Client: My target is the 3-hydroxyacyl-(acyl-carrier-protein) dehydratase from Rubinisphaera: MDIEQIKKYIPHREPFLWIDEVLDLDAESIHATKYINPDFEVFQGHYPDFPLLPGVLQCEMALQASAILIARQHELEGEKVPVATRMNNVKFKHMVRPGDTANIYVEITERLGDAFYMTGKIVVDGRVTTRLDFAATATDSPN

My starting design is a 93-residue minibinder: GVAFYLFILKNIEFEDDPEAAAFDFYFLLKFEAYELDPEERVELIKIALKLFGFPVEEGAGEEEVKEKIRDILEKNPDLPPALRAVFEEFLKQ

In silico complex, binder last:
């Protein structure tokens, strides 16, 4: 699934689109990627010798990947969209640097009606950099 | 939205290094500034101060927090660059 197909499932656009490609997509799991371009604005204004990708943006990658997974692989009633409702056990384990490629993994662990319970992790060079548990609930799209 | 990122930061376990955590606070202060109201800015920096080892009174207002930060910057010339960047960015606003 390339960027043009991704844009059909999520409303996010540059500079706030944190998925480049979906490499694998099953009923309950997604593997996506994002190249951490050194030219991203988030790296401007840091001290010059140690720019890092914020952990909250790593969490955002997982949320955007989960939105693709739910929209593509799970039927939602009407024009409902998944909205994050909980986040737990968020751990930032290793730094993500300019030039890294983030591998984004999300798995649905349980579904109860319109509520989806998921685990997510970001992997760079075979190491988990961030992991989280989270839930999203399908809700009517705001105006 | 900023409210979502504030929710993350309130509920997160920072495994090892307050210096690494500073990038999340810096990101919100620098790149989401237009989304932060004054009370959210004070809430954000109080979370950062506590995490960095400089807690303030829960009821402290914005000016009281700014004075604390100026004192920290003056008394800690060897403050890690990431922590300094967070404090300096807060004071610009």
């Amino acid at each position: 699934m390339d960027i043009e197909q991704i844009k059909k499932y999520i409303p996010h656009r540059e500079p706030f689109l944190w998925i480049d490609e979906v490499l694998d997509l099953d009923a309950e799991s997604i593997h996506a990627t994002k190249y951490i371009n050194p030219d991203f604005e988030v790296f401007q204004g840091h001290y010059p010798d140690f720019p890092l990708l914020p952990g909250v943006l790593q969490c955002e990658m997982a949320l955007q990947a989960s939105a693709i997974l739910i929209a593509r692989q799970h039927e939602l009633e009407g024009e409902k969209v998944p909205v994050a409702t909980r986040m737990n056990n968020v751990k930032f384990k290793h730094m993500v640097r300019p030039g890294d490629t983030a591998n984004i993994y999300v798995e649905i662990t349980e579904r109860l009606g319109d509520a989806f319970y998921m685990t997510g992790k970001i992997v760079v060079d075979g190491r988990v950099t961030t992991r989280l548990d989270f839930a999203a609930t399908a809700t009517d799209s705001p105006n | 939205g900023v409210a979502f990122y504030l929710f993350i930061l309130k509920n997160i376990e920072f495994e090892d290094d307050p210096e690494a955590a500073a990038f999340d606070f810096y990101f919100l202060l620098k790149f989401e500034a237009y989304e932060l109201d004054p009370e959210e800015r004070v809430e954000l920096i109080k979370i950062a101060l506590k995490l960095f080892g400089f807690p303030v009174e829960e009821g402290a207002g914005e000016e009281e927090v700014k004075e604390k930060i100026r004192d920290i910057l003056e008394k800690n010339p060897d403050l890690p660059p990431a922590l300094r960047a967070v404090f300096e960015e807060f004071l610009k606003q």

How does it sit?

Consultant: All structures and binding changes here are computed, not measured. The binder's first helix lays Phe4, Phe7 and Ile8 around target Met87. The following loop runs along target Val90, Lys91 and Phe92. On the second helix, Phe23, Asp24, Phe27 and Phe31 cover a largely nonpolar surface that includes target Val42, Leu52, Pro54 and Val56.

Client: What does changing binder Ala82 to Met, in the fifth helix, do?

Consultant: It is predicted to be harmless, with no gain. Alanine grazes target Tyr47, while methionine finds no lasting partner. Contacts elsewhere shift both ways, and the starting design stays.

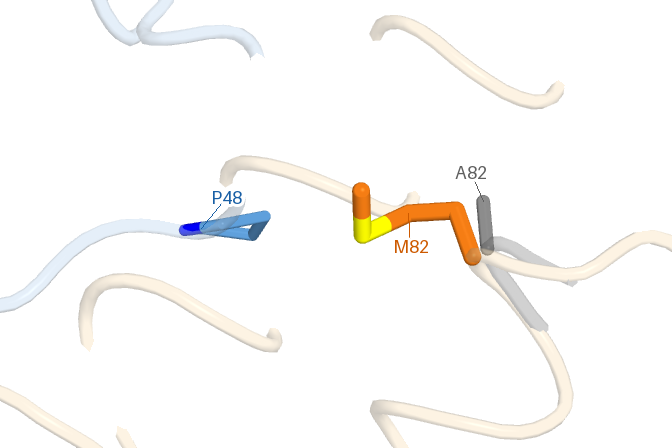
Ala82 to Met near target Pro48, with the old binder laid onto the new pose, the old side chain gray, the new one orange and target residues blue. Throughout, dashed lines are the polar contacts of just the one model drawn; only those that persist from model to model count as bonds in the text.

Client: And Tyr26 to Ser, in the second helix?

Consultant: Computed binding goes down. Tyrosine only brushes target Gly45 and His46, yet the serine candidate cannot be placed reliably. Such light contacts do not explain the loss.

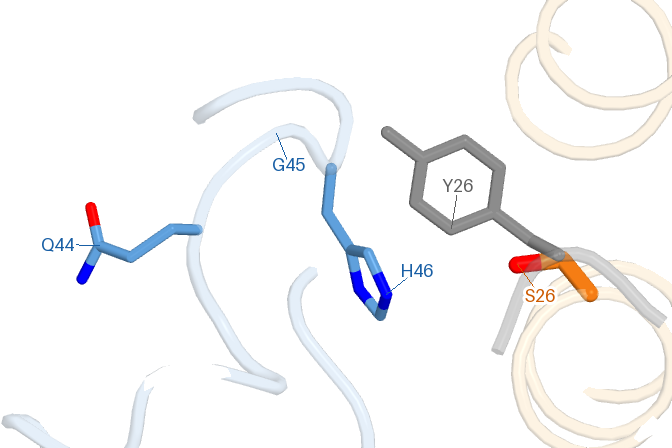
Tyr26 to Ser, laid onto the earlier pose, beside target Gln44, Gly45 and His46.

Client: What about Glu13 to Ala, in the loop?

Consultant: Predicted affinity falls. Glu13 makes a backbone-to-backbone hydrogen bond with target Val90. Alanine could in principle do likewise, but its pose is uncertain, suggesting that the side chain matters too.

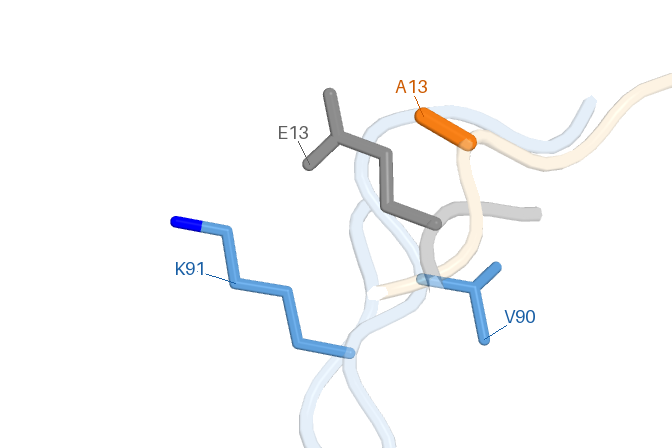
Glu13 to Ala beside target Val90 and Lys91.

Client: Suppose Phe23 to Met comes with Ala82 to Glu?

Consultant: The modelled interaction gets weaker. Phe23 rests against target Phe50, Pro51 and Leu52, with Ala82 near target Tyr47, and the candidate has no dependable pose. Losing the ring or adding charge near this nonpolar patch could be responsible.

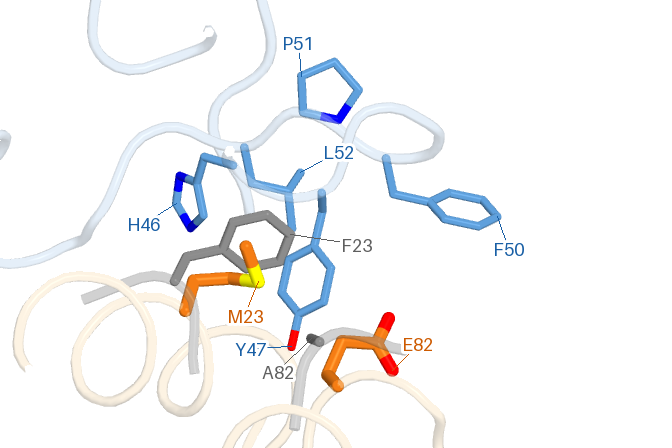
Phe23 to Met and Ala82 to Glu near target Tyr47, Phe50, Pro51 and Leu52.

Client: How about Ile12 to Val with Phe27 to Asp?

Consultant: The pair is predicted to be harmful. Binder Ile12 touches target Val90 and Phe92, while binder Phe27 nestles among target Val42, Pro54, Val56 and Leu57. The new contacts are uncertain. Burying a carboxylate in that greasy patch is probably costly, though neither substitution is isolated.

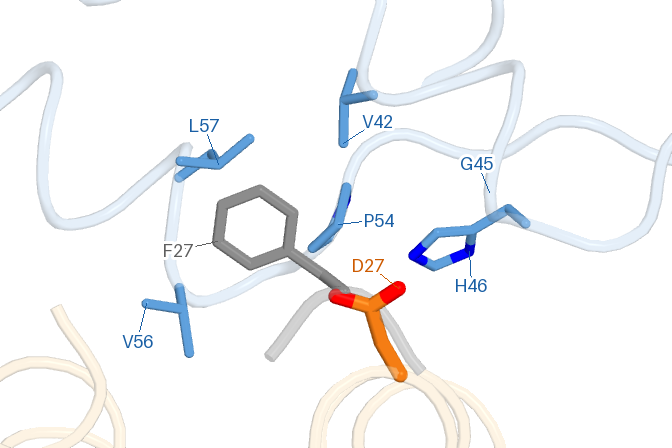
Phe27 to Asp among target Val42, Pro54, Val56 and Leu57.

Client: What happens with Glu13 to Phe?

Consultant: Computed binding drops. The backbone bond to target Val90 can no longer be assigned, because the binder's placement is unclear. A large hydrophobic ring apparently replaces glutamate no more successfully than a methyl group.

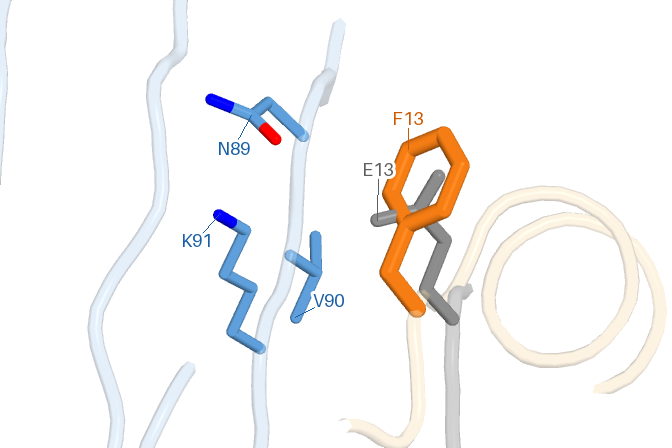
Glu13 to Phe beside target Asn89, Val90 and Lys91.

Client: And Ile8 to Trp together with Phe27 to Leu?

Consultant: Predicted affinity falls. Ile8 fits against target Val56, Cys59 and Met87, where tryptophan may be too bulky, and leucine may underfill the space Phe27 occupies. With no trustworthy pose, and both substitutions made together, the cause stays open.

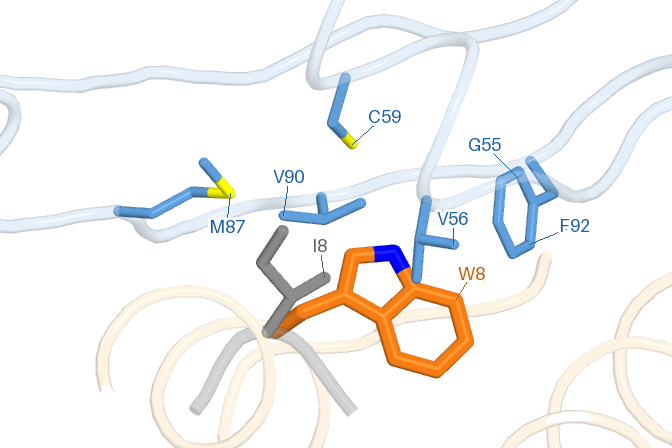
Ile8 to Trp among target Val56, Cys59, Met87 and Phe92.

Client: What does Phe27 to Glu do alone?

Consultant: It is predicted to be harmful. The ring's packing against target Val42, Pro54, Val56 and Leu57 gives way to an unsettled pose. Candidates carrying Asp, Leu or Glu here all fare worse, so I infer a preference for a large nonpolar ring, although only this one isolates the position.

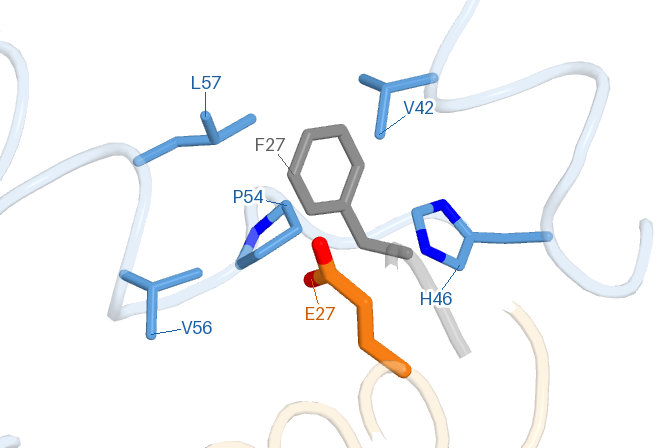
Phe27 to Glu among target Val42, Pro54, Val56 and Leu57.

Client: How does Asp24 to Gln fare, on the same helix?

Consultant: The modelled interaction weakens. Asp24 lies against target Pro54 and hydrogen-bonds to the backbone of target Gly55 and Val56, at the start of a helix. Exposed amide groups at such sites suit a short, negative side chain. Glutamine is longer and neutral, which may be why no clear arrangement emerges.

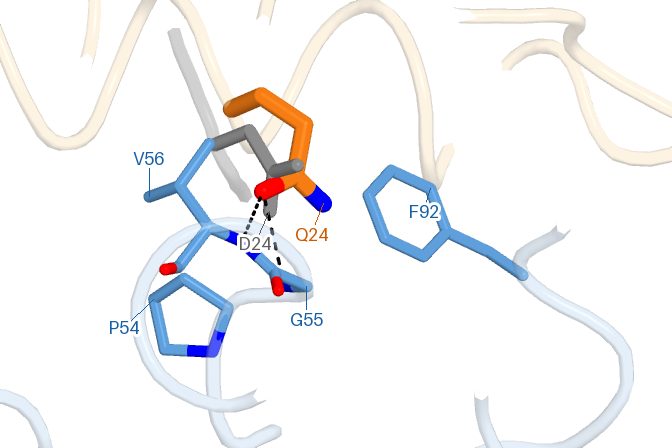
Asp24 to Gln beside target Pro54, Gly55 and Val56.

Client: And Glu13 to Gln?

Consultant: Computed binding goes down. Glutamine keeps nearly the same shape, yet the pose that pairs this backbone with target Val90 becomes doubtful. Alongside Ala and Phe, this hints that the negative charge matters, perhaps through nearby target Lys91, though no salt bridge shows it.

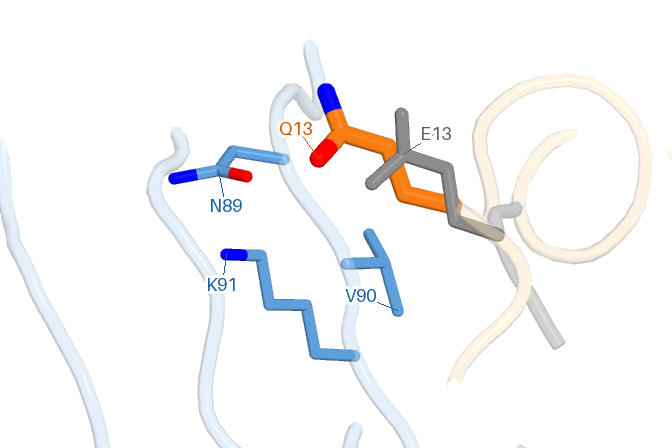
Glu13 to Gln beside target Asn89, Val90 and Lys91.

Client: What about Phe7 to Thr, in the first helix?

Consultant: Predicted affinity holds about level. Phenylalanine leans on target Arg86 and Met87, whereas threonine just skims Met87. That packing seems dispensable, but the substitution is not kept.

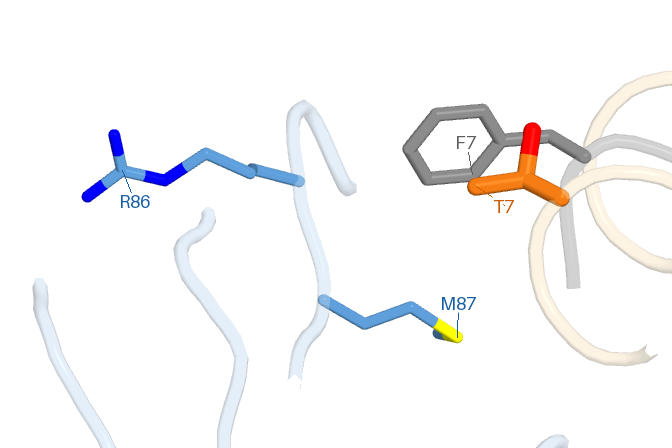
Phe7 to Thr beside target Arg86 and Met87.

Client: And Ile72 to Val, in the fourth helix?

Consultant: Computed binding is essentially unchanged. Neither side chain has a steady hold on the target. Binder Asp16 picks up a contact with target Lys93, but the starting design remains the best design so far.

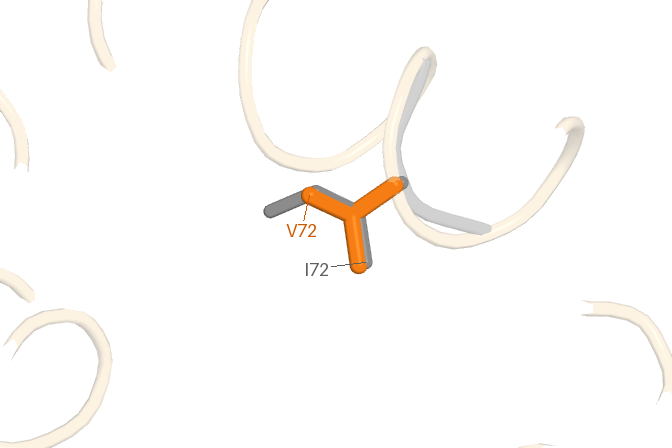
Ile72 to Val, with the old binder laid onto the new pose and no target residue close enough to draw.

Client: What does Ile12 to Ala do, in the loop?

Consultant: Predicted affinity rises sharply. Alanine still touches target Val90 and Phe92, and the gains appear elsewhere. Binder Glu13 adds a backbone hydrogen bond with target Phe92, binder Ile8 reaches that same residue, and binder Tyr5 hydrogen-bonds to target Glu60. Binder Asp24 loses its packing on target Val56 but keeps the hydrogen bond. The smaller side chain plausibly lets the loop settle closer and pair backbones more fully. This becomes the best design so far.

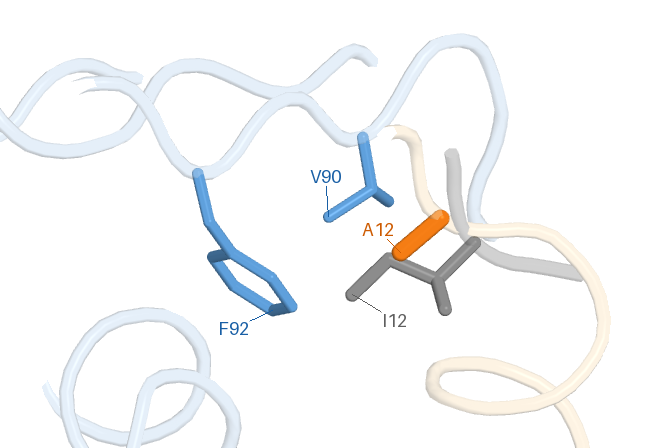
Ile12 to Ala beside target Val90 and Phe92.

Client: With Ala12 in place, what about Phe23 to Val plus Ala82 to Met?

Consultant: The modelled interaction gets stronger. In the Ala12 design, Phe23 contacts target Tyr47, Pro51 and Leu52; valine instead meets target Phe50, Leu52 and Pro54. Binder position 82 goes from grazing target Pro48 to resting on target Phe50. A smaller residue may make room for a longer one around that ring. Met82 alone is neutral in the starting design and Val23 never appears alone, so the credit goes to the pair, and both carry forward.

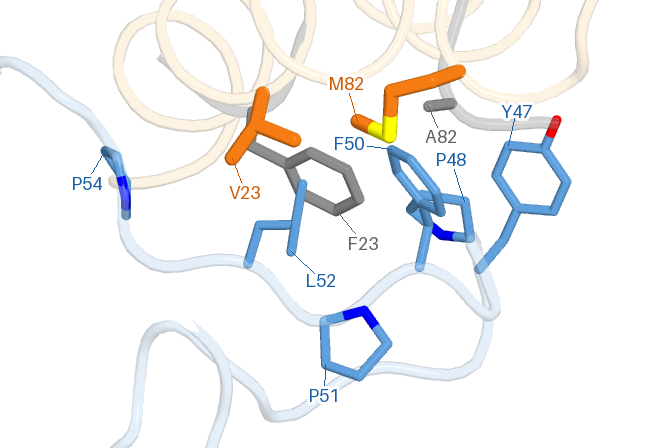
Phe23 to Val and Ala82 to Met near target Pro48, Phe50, Leu52 and Pro54.

Client: How about Phe31 to His, in the second helix?

Consultant: It is predicted to be harmless, without being helpful. Phenylalanine lies against target Glu41 and Val42, while the more polar histidine only brushes target Phe16 and Glu41. This spot seems tolerant, and Phe31 stays.

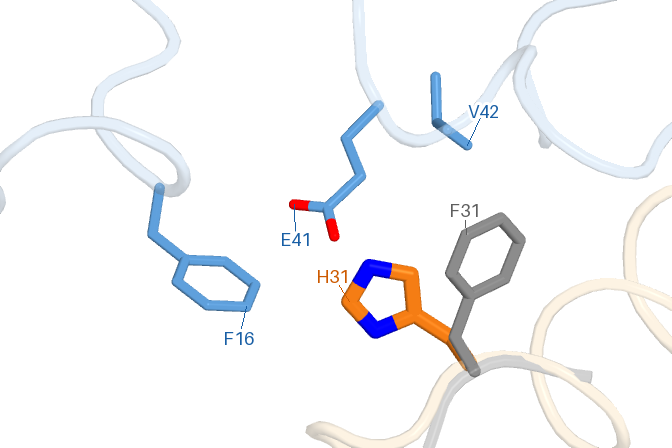
Phe31 to His near target Phe16, Glu41 and Val42.

Client: And Asp24 to Trp?

Consultant: Computed binding goes down steeply. Tryptophan cannot accept the hydrogen bonds that aspartate takes from the backbone of target Gly55 and Val56, and the candidate has no convincing placement. As with glutamine, the likely problem is losing a compact, charged acceptor, here with much added bulk.

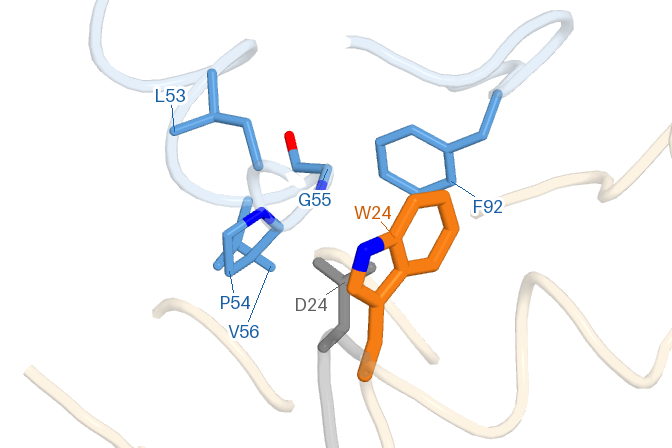
Asp24 to Trp beside target Pro54, Gly55, Val56 and Phe92.

Client: What about Gly1 to Ser, at the binder's amino terminus?

Consultant: Predicted affinity stays about the same. Neither residue engages the target steadily. Binder Phe4 loses contact with target Leu63 at no evident cost, and the substitution is left out.

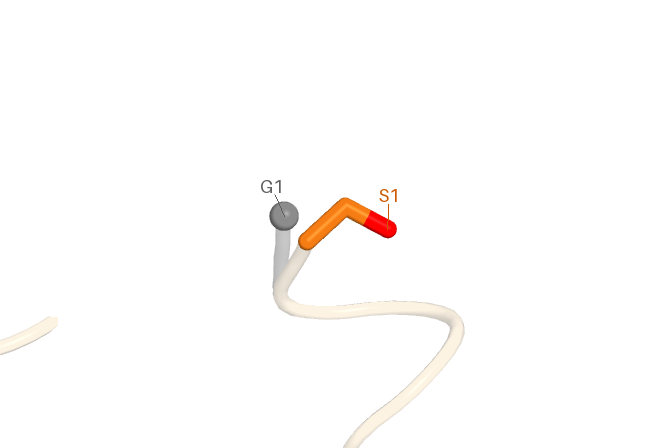
Gly1 to Ser, with no target residue near enough to draw.

Client: And Asp16 to Leu, in the loop?

Consultant: It is predicted to be helpful. In the best design so far, Asp16 makes a backbone hydrogen bond with target Phe92. Leucine instead lies against target Phe92, Lys93 and His94, whose rings and lysine carbon chain probably suit a nonpolar partner. Leu16 is kept.

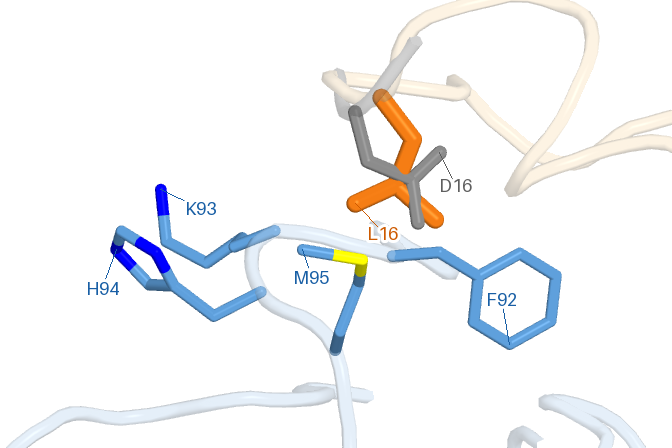
Asp16 to Leu beside target Phe92, Lys93, His94 and Met95.

Client: Which design comes out best overall?

Consultant: The one combining Ile12 to Ala, Asp16 to Leu, Phe23 to Val and Ala82 to Met, with predicted binding far stronger than at the start: GVAFYLFILKNAEFELDPEAAAVDFYFLLKFEAYELDPEERVELIKIALKLFGFPVEEGAGEEEVKEKIRDILEKNPDLPPMLRAVFEEFLKQ

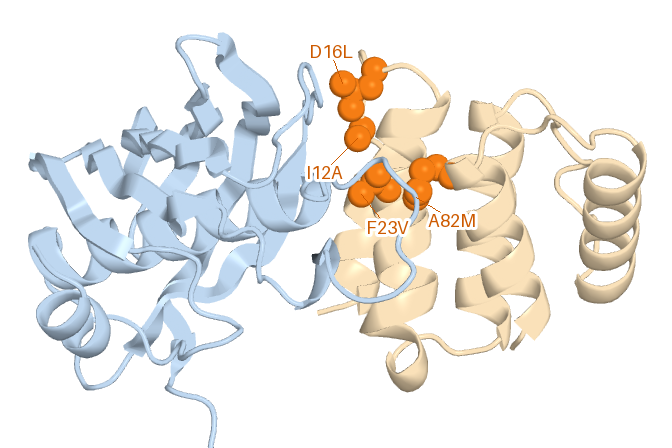
The whole final complex, with the target pale blue, the binder pale orange and side chains that differ from the start as orange spheres.

Client: So what does this target want from a binder?

Consultant: The predictions favor a loop that pairs its backbone with target Val90 and Phe92, through binder Glu13 and Glu15 in the final design, where Glu15 also forms a salt bridge with target Lys93. That loop does best with small Ala12, acidic Glu13 and nonpolar Leu16.

On the binder's helices, they favor short, negative Asp24 at the backbone of target Gly55 and Val56, surrounded by hydrophobic packing from Ile8 and aromatic Phe27. Val23 and Met82 work as a pair along the target loop from Pro48 to Pro54. Binder positions 1, 7, 31 and 72 tolerate the substitutions tried.

They argue against enlarging or neutralizing Asp24, putting an acid at position 27, removing the charge of Glu13, or shrinking Tyr26 to serine, however light its starting contacts look.